Nanobody designs against a DUF2513 domain-containing protein

The target is a DUF2513 domain-containing protein from Lactobacillaceae, possibly a single domain of it. Its site combines helical surfaces with a stretch of loop. All structures and outcomes here come from a predictive model rather than measurement, and real binding may differ.

Target sequence: MYLNQDCVRDCLKFIESDLAFGHFLHLSDFLESDNLNGYSEQDIKYTLMKLSETNFLHSTPTIIENNLIAFSTGMLTWNGHKFLDTIRDPEVWSKTKKVTNHLESVSISLLSEIGSKVITNMIDKNL

Starting nanobody: EVQLVESGGGVVQPGGSLRLSCVASRIIFSFYRMAWYRQTPGNQRDWLATIPDDGTTNYADSVKGRFTVSRDNAKNTVYLQMNSLRPEDTALYYCRDMDYGYWGQGTLVTVSS

Backbone model:
Amino acid sequence: MYLNQDCVRDCLKFIESDLAFGHFLHLSDFLESDNLNGYSEQDIKYTLMKLSETNFLHSTPTIIENNLIAFSTGMLTWNGHKFLDTIRDPEVWSKTKKVTNHLESVSISLLSEIGSKVITNMIDKNL
Amino acid sequence: EVQLVESGGGVVQPGGSLRLSCVASRIIFSFYRMAWYRQTPGNQRDWLATIPDDGTTNYADSVKGRFTVSRDNAKNTVYLQMNSLRPEDTALYYCRDMDYGYWGQGTLVTVSS
């Protein structure tokens, strides 16, 4: 499966906006979210499995037979916030994806690096 | 902030067609992902389609093949072409900005004999 980059960004935005301090979000919260309409259950599950491999979340996946059957997450980590803040702006995000369109596979860490360079370029053009 | 204005709603007979428009202001529209939703009284808004900033539009199964979304970035406009309309398509139709989550006020479509 290819990683759906928009789904990654939307899952992080959902956690930021809907997770109250001291609480958790669960797999059903993601599958039922109005913010994640248009993504298949498979896209959402795959995205959460990949996010659980990063240091962006304090998450606990339950994976049986290569399927995500349960998931819980706390708040975004410092690194999760840093990543999301880098790619939050639609112009930055659109330009980041255009750079990655020439690649067969792009890791989440590469998205962050590209987003940071896009921001730097936008700042330089406006100075 | 984004401001979204839908238009093109009206009354049409079953089997007919309508074209809805949504004009966005105060943004560089080409970078935005846009969506169409609809709502019947007493129900939640139903997602219909999402058109990305670049790439392939995704459709809900209920409208696939009958509805087509397009965009004109020069006019800051997203369109919903609705064909083969049915009475169950009667609803208030909304466009939505999928980057910040803002909604338009909606345009009413009525499909009746």

Residues are numbered sequentially along each chain, not by an antibody scheme. The target's helices contribute Asp6, Arg9, Asp10 and Lys13, along with Pro90, Glu91, Ser94 and Lys97. The loop contributes Asp34, Asn35, Asn37, Gly38 and Tyr39. Each design is built on the best design so far and compared with it.

The first design carries Y32F/P52W. The binder's Tyr32, in CDR1, rests against target Pro90, while Pro52 in CDR2 has no consistent contact. The pair is predicted to bind better and is kept. Phe32 stays against Pro90, and Trp52 lies against target Asp6, Gly38 and Tyr39, hydrogen bonding to Tyr39. Binder Asp99 gains a salt bridge to target Lys13, while binder Arg33 loses its bridge to Asp6. The large indole plausibly fills space that proline leaves empty, although this design alone cannot separate the changes.

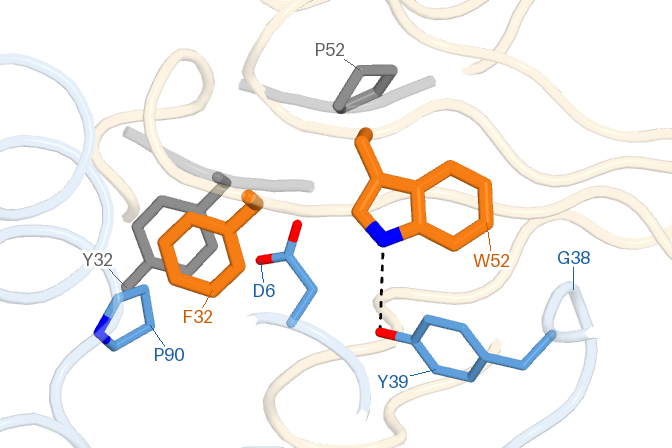
Y32F/P52W beside target Asp6, Gly38, Tyr39 and Pro90, with old side chains in gray, new ones in orange and target residues in blue. In every panel, a dashed line is a polar contact in that particular model; the text follows the consensus of the predictions, so the two can differ.

F32Y returns the hydroxyl to the CDR1 ring that touches target Pro90. Predicted binding is stronger, and the change is carried forward. Tyr32 makes the same contact, so the contacts do not explain the gain. The binder now differs from the start only by P52W, which credits the earlier improvement to the tryptophan.

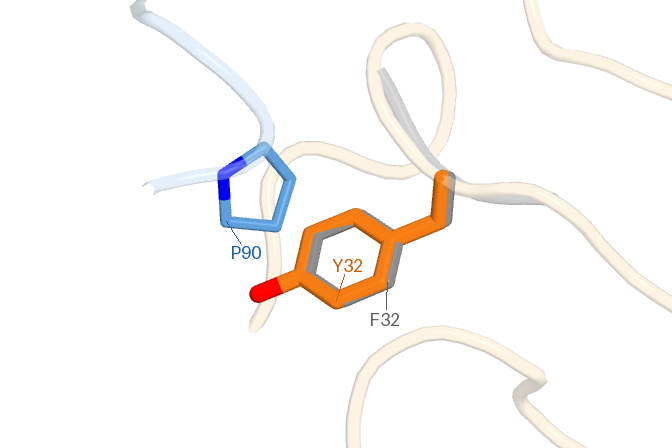
F32Y next to target Pro90.

F31S replaces a CDR1 phenylalanine that spreads across target Pro90, Glu91, Ser94 and Lys95. This design is predicted to bind better and becomes the best design so far. Ser31 touches only Pro90, while binder Thr50 gains a hydrogen bond to the backbone of target Asn37. Removing a bulky ring from this largely polar helix face may let the rest of the binder settle more favorably.

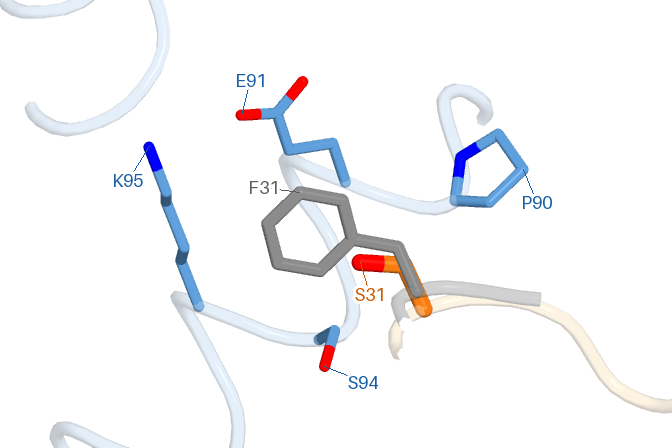
F31S with target Pro90, Glu91, Ser94 and Lys95.

In CDR3, M98A shortens a methionine that only grazes target Asp34, Asn35 and Asn37. The change is predicted to be harmful and is dropped. Ala98 has no lasting contact with the target. Methionine may fill space beside the loop or support the shape of CDR3, despite its light contact.

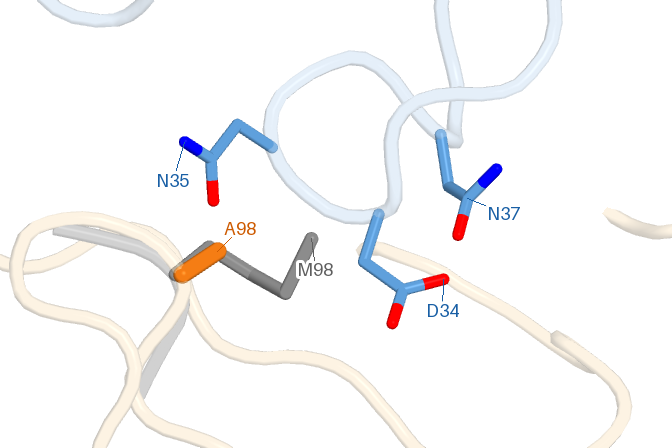
M98A near target Asp34, Asn35 and Asn37.

M98R puts a long, positively charged side chain in place of the same methionine at the edge of the target loop. Predicted binding is much weaker, so Met98 stays. Arg98 lies against target Asn37 and hydrogen bonds to the backbone of Asn35 and Asn37. However, binder Arg33 and Thr50 lose their own bonds to that backbone, binder Tyr37 loses its packing with Asn37, and Arg33 sits near the like charges of target Arg9 and Lys13. The new contacts appear to come at the expense of a better arrangement.

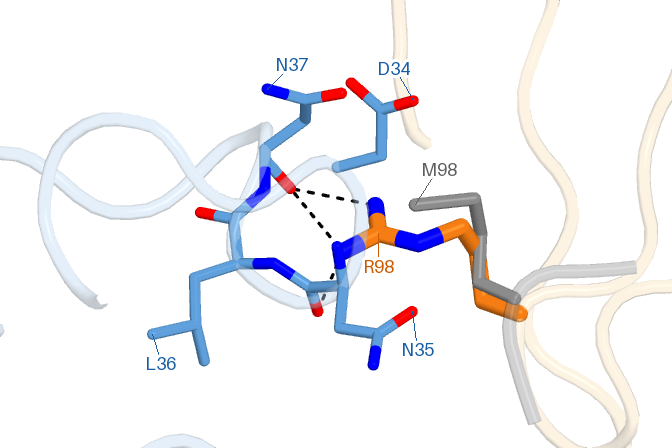
M98R with target Asp34, Asn35, Leu36 and Asn37.

T50F replaces the CDR2 threonine that hydrogen bonds to the backbone of target Asn37. The design is predicted to bind far worse and is discarded. Phe50 cannot make that bond and only brushes Asn37 and Gly38. Binder Trp52 also loses its bond to target Tyr39, and binder Arg33 its bond to the Asn35 backbone. A large ring probably disturbs the close approach that a small hydroxyl side chain allows.

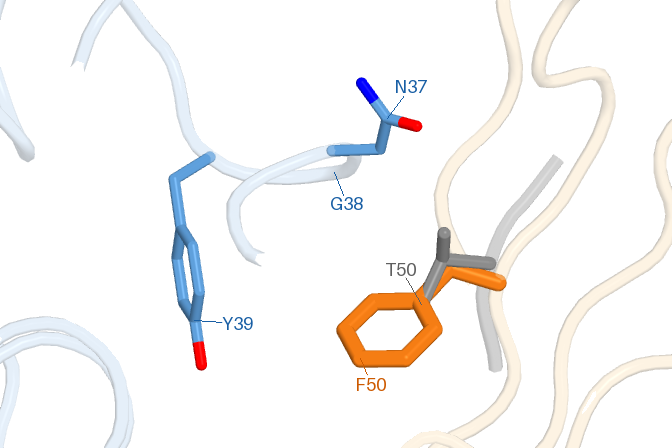
T50F beside target Asn37, Gly38 and Tyr39.

With M98H, an imidazole replaces the binder methionine that skims target Asp34, Asn35 and Asn37. This is predicted to be very harmful and is not kept. His98 presses against Asn37, but binder Thr50 loses its backbone bond there and binder Arg96 no longer packs with Asp34. Taken with alanine and arginine, the result suggests that the position suits a flexible, uncharged chain that fills space without displacing its neighbors.

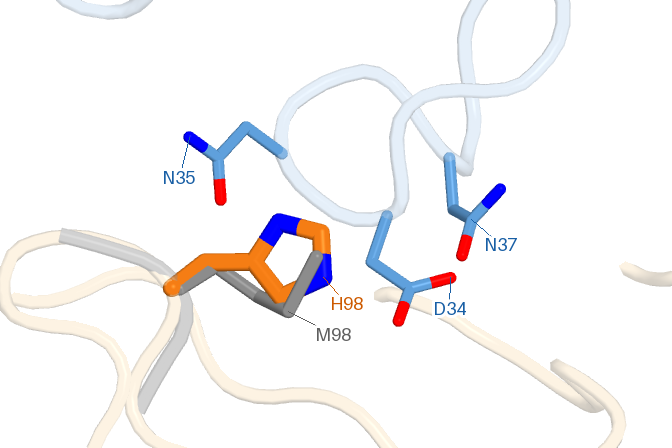
M98H near target Asp34, Asn35 and Asn37.

S31H/W52L alters both CDR1 and CDR2. Ser31 touches target Pro90, and Trp52 covers target Asp6, Gly38 and Tyr39, with a hydrogen bond to Tyr39. Predicted binding falls sharply, and neither change is retained. His31 reaches Pro90, Glu91 and Ser94 and hydrogen bonds to Ser94, whereas Leu52 keeps only a faint contact with Asp6. Binder Arg33 and Thr50 lose their bonds to the loop backbone. Loss of the indole and added bulk at position 31 could each contribute.

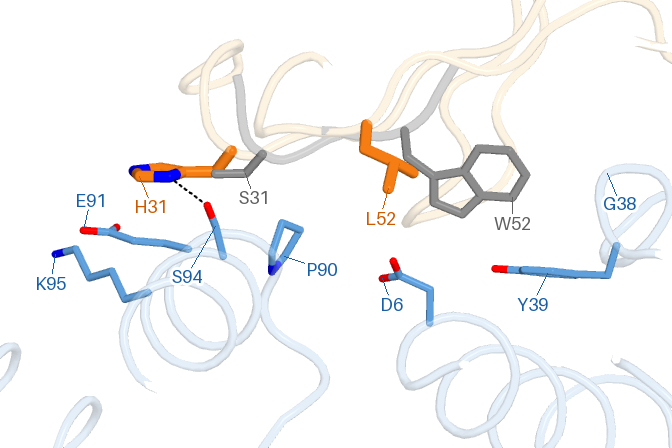
S31H/W52L with target Asp6, Gly38, Tyr39, Pro90, Glu91, Ser94 and Lys95.

S31N/R96T changes the serine at target Pro90 together with a CDR3 arginine that lies against target Asp34 and hydrogen bonds to its backbone and to Asn35. The combination is predicted to bind much worse and is set aside. Neither Asn31 nor Thr96 holds a steady contact, and binder Tyr32 shifts from Pro90 to target Asp6 and Trp93. Threonine is probably too short to replace the arginine's bonds, but the loss cannot be assigned to either change alone.

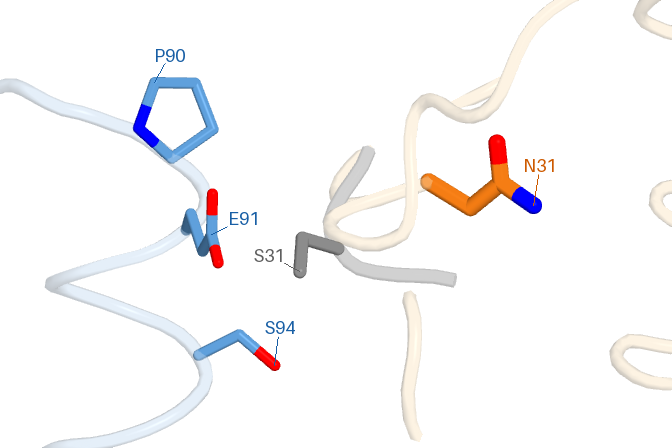
The S31N change with target Pro90, Glu91 and Ser94.

D99R reverses a charge in CDR3. Asp99 forms salt bridges with target Arg9 and Lys13, bonds to Lys13 through its backbone and touches Pro90, while lying near the like charge of target Asp10. Predicted binding is far weaker, and the aspartate stays. The model cannot place this binder with confidence, so its contacts are uncertain. The likely cause is that arginine trades attraction to Arg9 and Lys13 for repulsion.

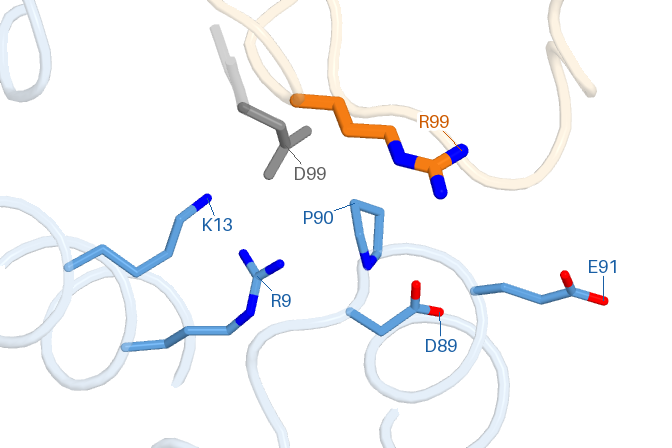
D99R with target Arg9, Lys13, Asp89, Pro90 and Glu91.

S31R places an arginine where the binder's serine meets target Pro90. The design is predicted to bind worse and is not carried forward. Arg31 finds no stable partner, even with target Glu91 nearby. Binder Tyr32 picks up contacts with target Asp6 and Arg9, and binder Arg96 loses its hold on Asp34. The long side chain may shift the binder without offering a contact in return.

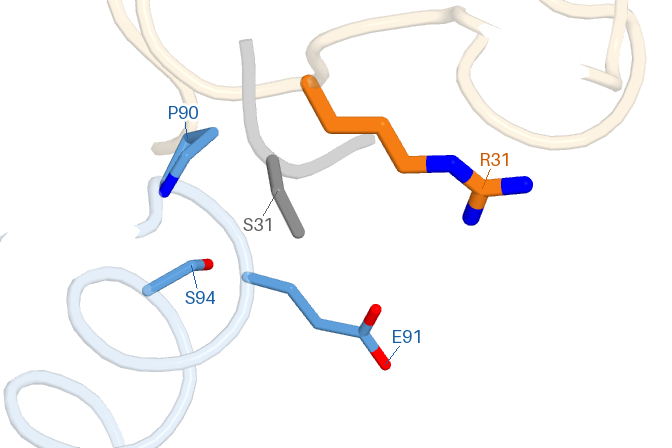
S31R near target Pro90, Glu91 and Ser94.

S31T/Y100W enlarges Ser31 in CDR1 and Tyr100 in CDR3, both of which rest against target Pro90. Together the changes are predicted to be very harmful, and both are dropped. Thr31 touches Pro90, Glu91 and Ser94, and Trp100 remains against Pro90. No contact is lost to explain the result. Crowding around the proline is possible, but either change could be responsible.

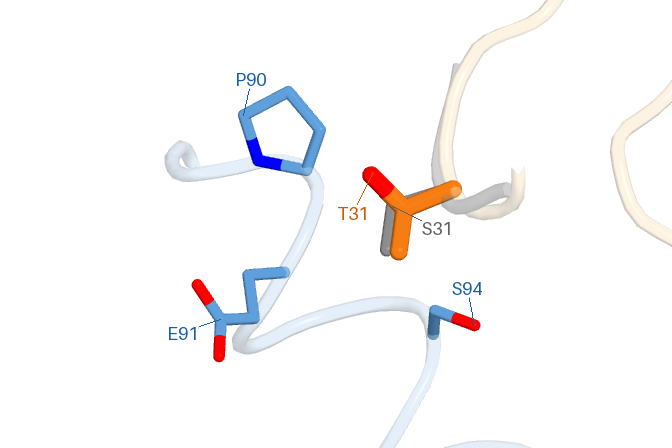
The S31T change with target Pro90, Glu91 and Ser94.

S31L swaps the binder's serine beside target Pro90 for a branched hydrophobic residue. Predicted binding is much weaker, so serine is retained. No reliable binding geometry emerges from which to read new contacts. Every larger residue tried here, alone or in a pair, does worse than serine, which suggests that the position favors a small side chain.

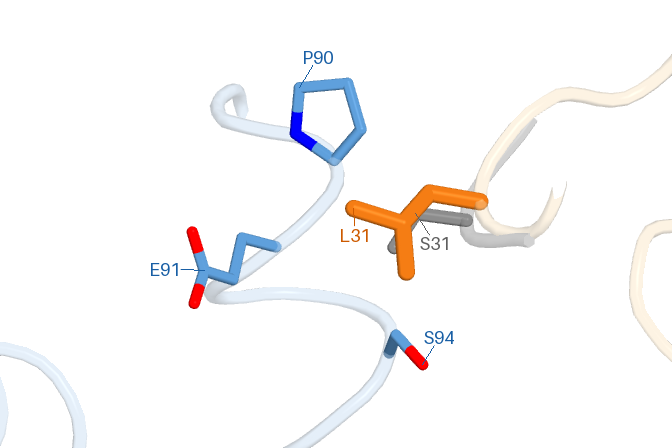
S31L near target Pro90, Glu91 and Ser94.

S30N alters the neighboring CDR1 serine, which has only a slight contact with target Ser94. This design is predicted to bind far worse and is discarded. Asn30 brushes target Pro90 and Glu91 instead. Binder Ser31 loses its contact with Pro90, and binder Asp53 its hydrogen bond to Ser94. These losses suggest that Ser30 helps set how the binder lies against the helix.

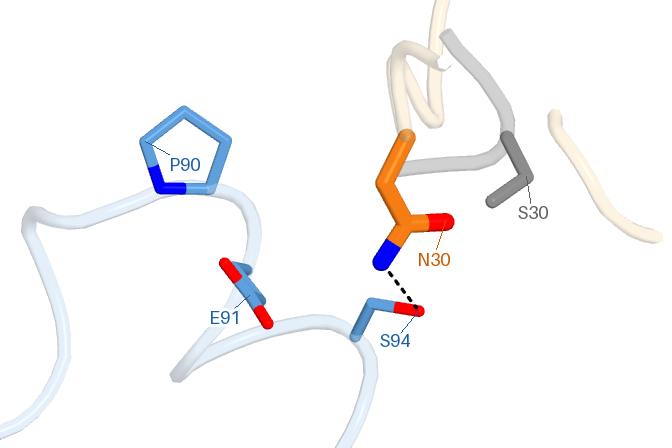
S30N with target Pro90, Glu91 and Ser94.

D99E adds a methylene to the CDR3 aspartate that bridges target Arg9 and Lys13 and touches Pro90. The change is predicted to be helpful, giving a new best design so far. Glu99 keeps the same salt bridges, backbone bond and packing, and remains near target Asp10. The contacts alone do not explain the gain, though the longer chain may reach the positive charges with less strain.

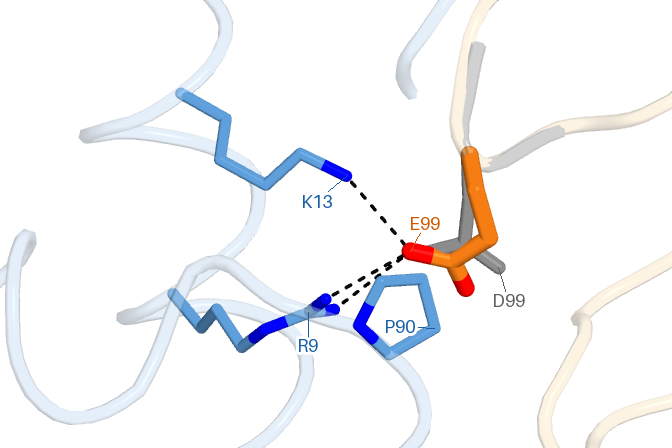
D99E with target Arg9, Lys13 and Pro90.

I28V trims a CDR1 isoleucine that just reaches target Glu91. Predicted binding is essentially unchanged, and Ile28 is retained. Val28 sits more firmly against Glu91 without evident benefit, so this peripheral position seems to tolerate either branched side chain.

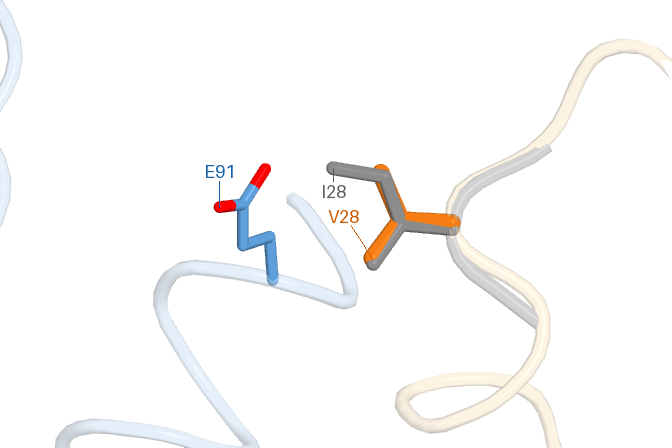
I28V next to target Glu91.

The best design overall carries F31S/P52W/D99E. It is predicted to bind far better than the starting nanobody, and its interface is modelled with confidence.

Final nanobody: EVQLVESGGGVVQPGGSLRLSCVASRIIFSSYRMAWYRQTPGNQRDWLATIWDDGTTNYADSVKGRFTVSRDNAKNTVYLQMNSLRPEDTALYYCRDMEYGYWGQGTLVTVSS

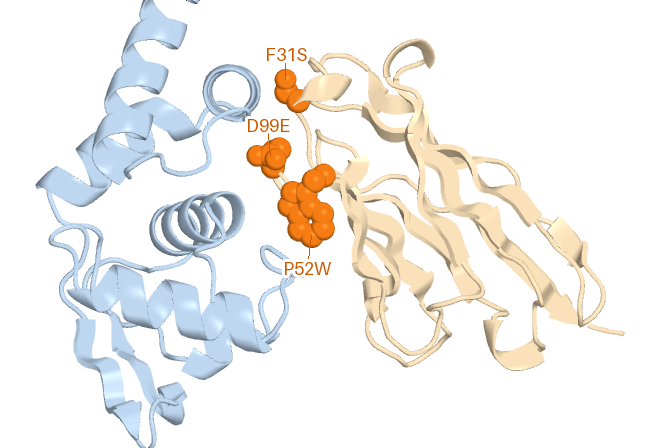
The final complex, with the target in pale blue, the binder in pale orange and the side chains that differ from the start as orange spheres.

The predictions favor a binder that engages the helices and the loop together. At the helices, they favor an acid at binder position 99 facing target Arg9 and Lys13, with glutamate ahead of aspartate. Target Pro90 is best met by a small serine at position 31 and tyrosine at 32, with binder Tyr100 alongside. Binder Arg33 and Asp53 form salt bridges with target Asp10 and Lys97, respectively, although neither is varied here.

At the loop, the predictions favor tryptophan at binder position 52, spanning target Asp6, Gly38 and Tyr39, a small hydrogen-bonding threonine at 50 and a flexible methionine at 98. Binder Arg96 bonds to target Asp34 and Asn35, though it is changed only as part of a pair. Binder Tyr37, Trp47 and Asn58 complete the contact with the loop.

The predictions disfavor a positive charge at binder position 99, larger side chains at 30, 31 or 50, and alanine, arginine or histidine at 98. Added contacts at one position are no sure gain, particularly when they cost existing hydrogen bonds to the backbone of the target's loop.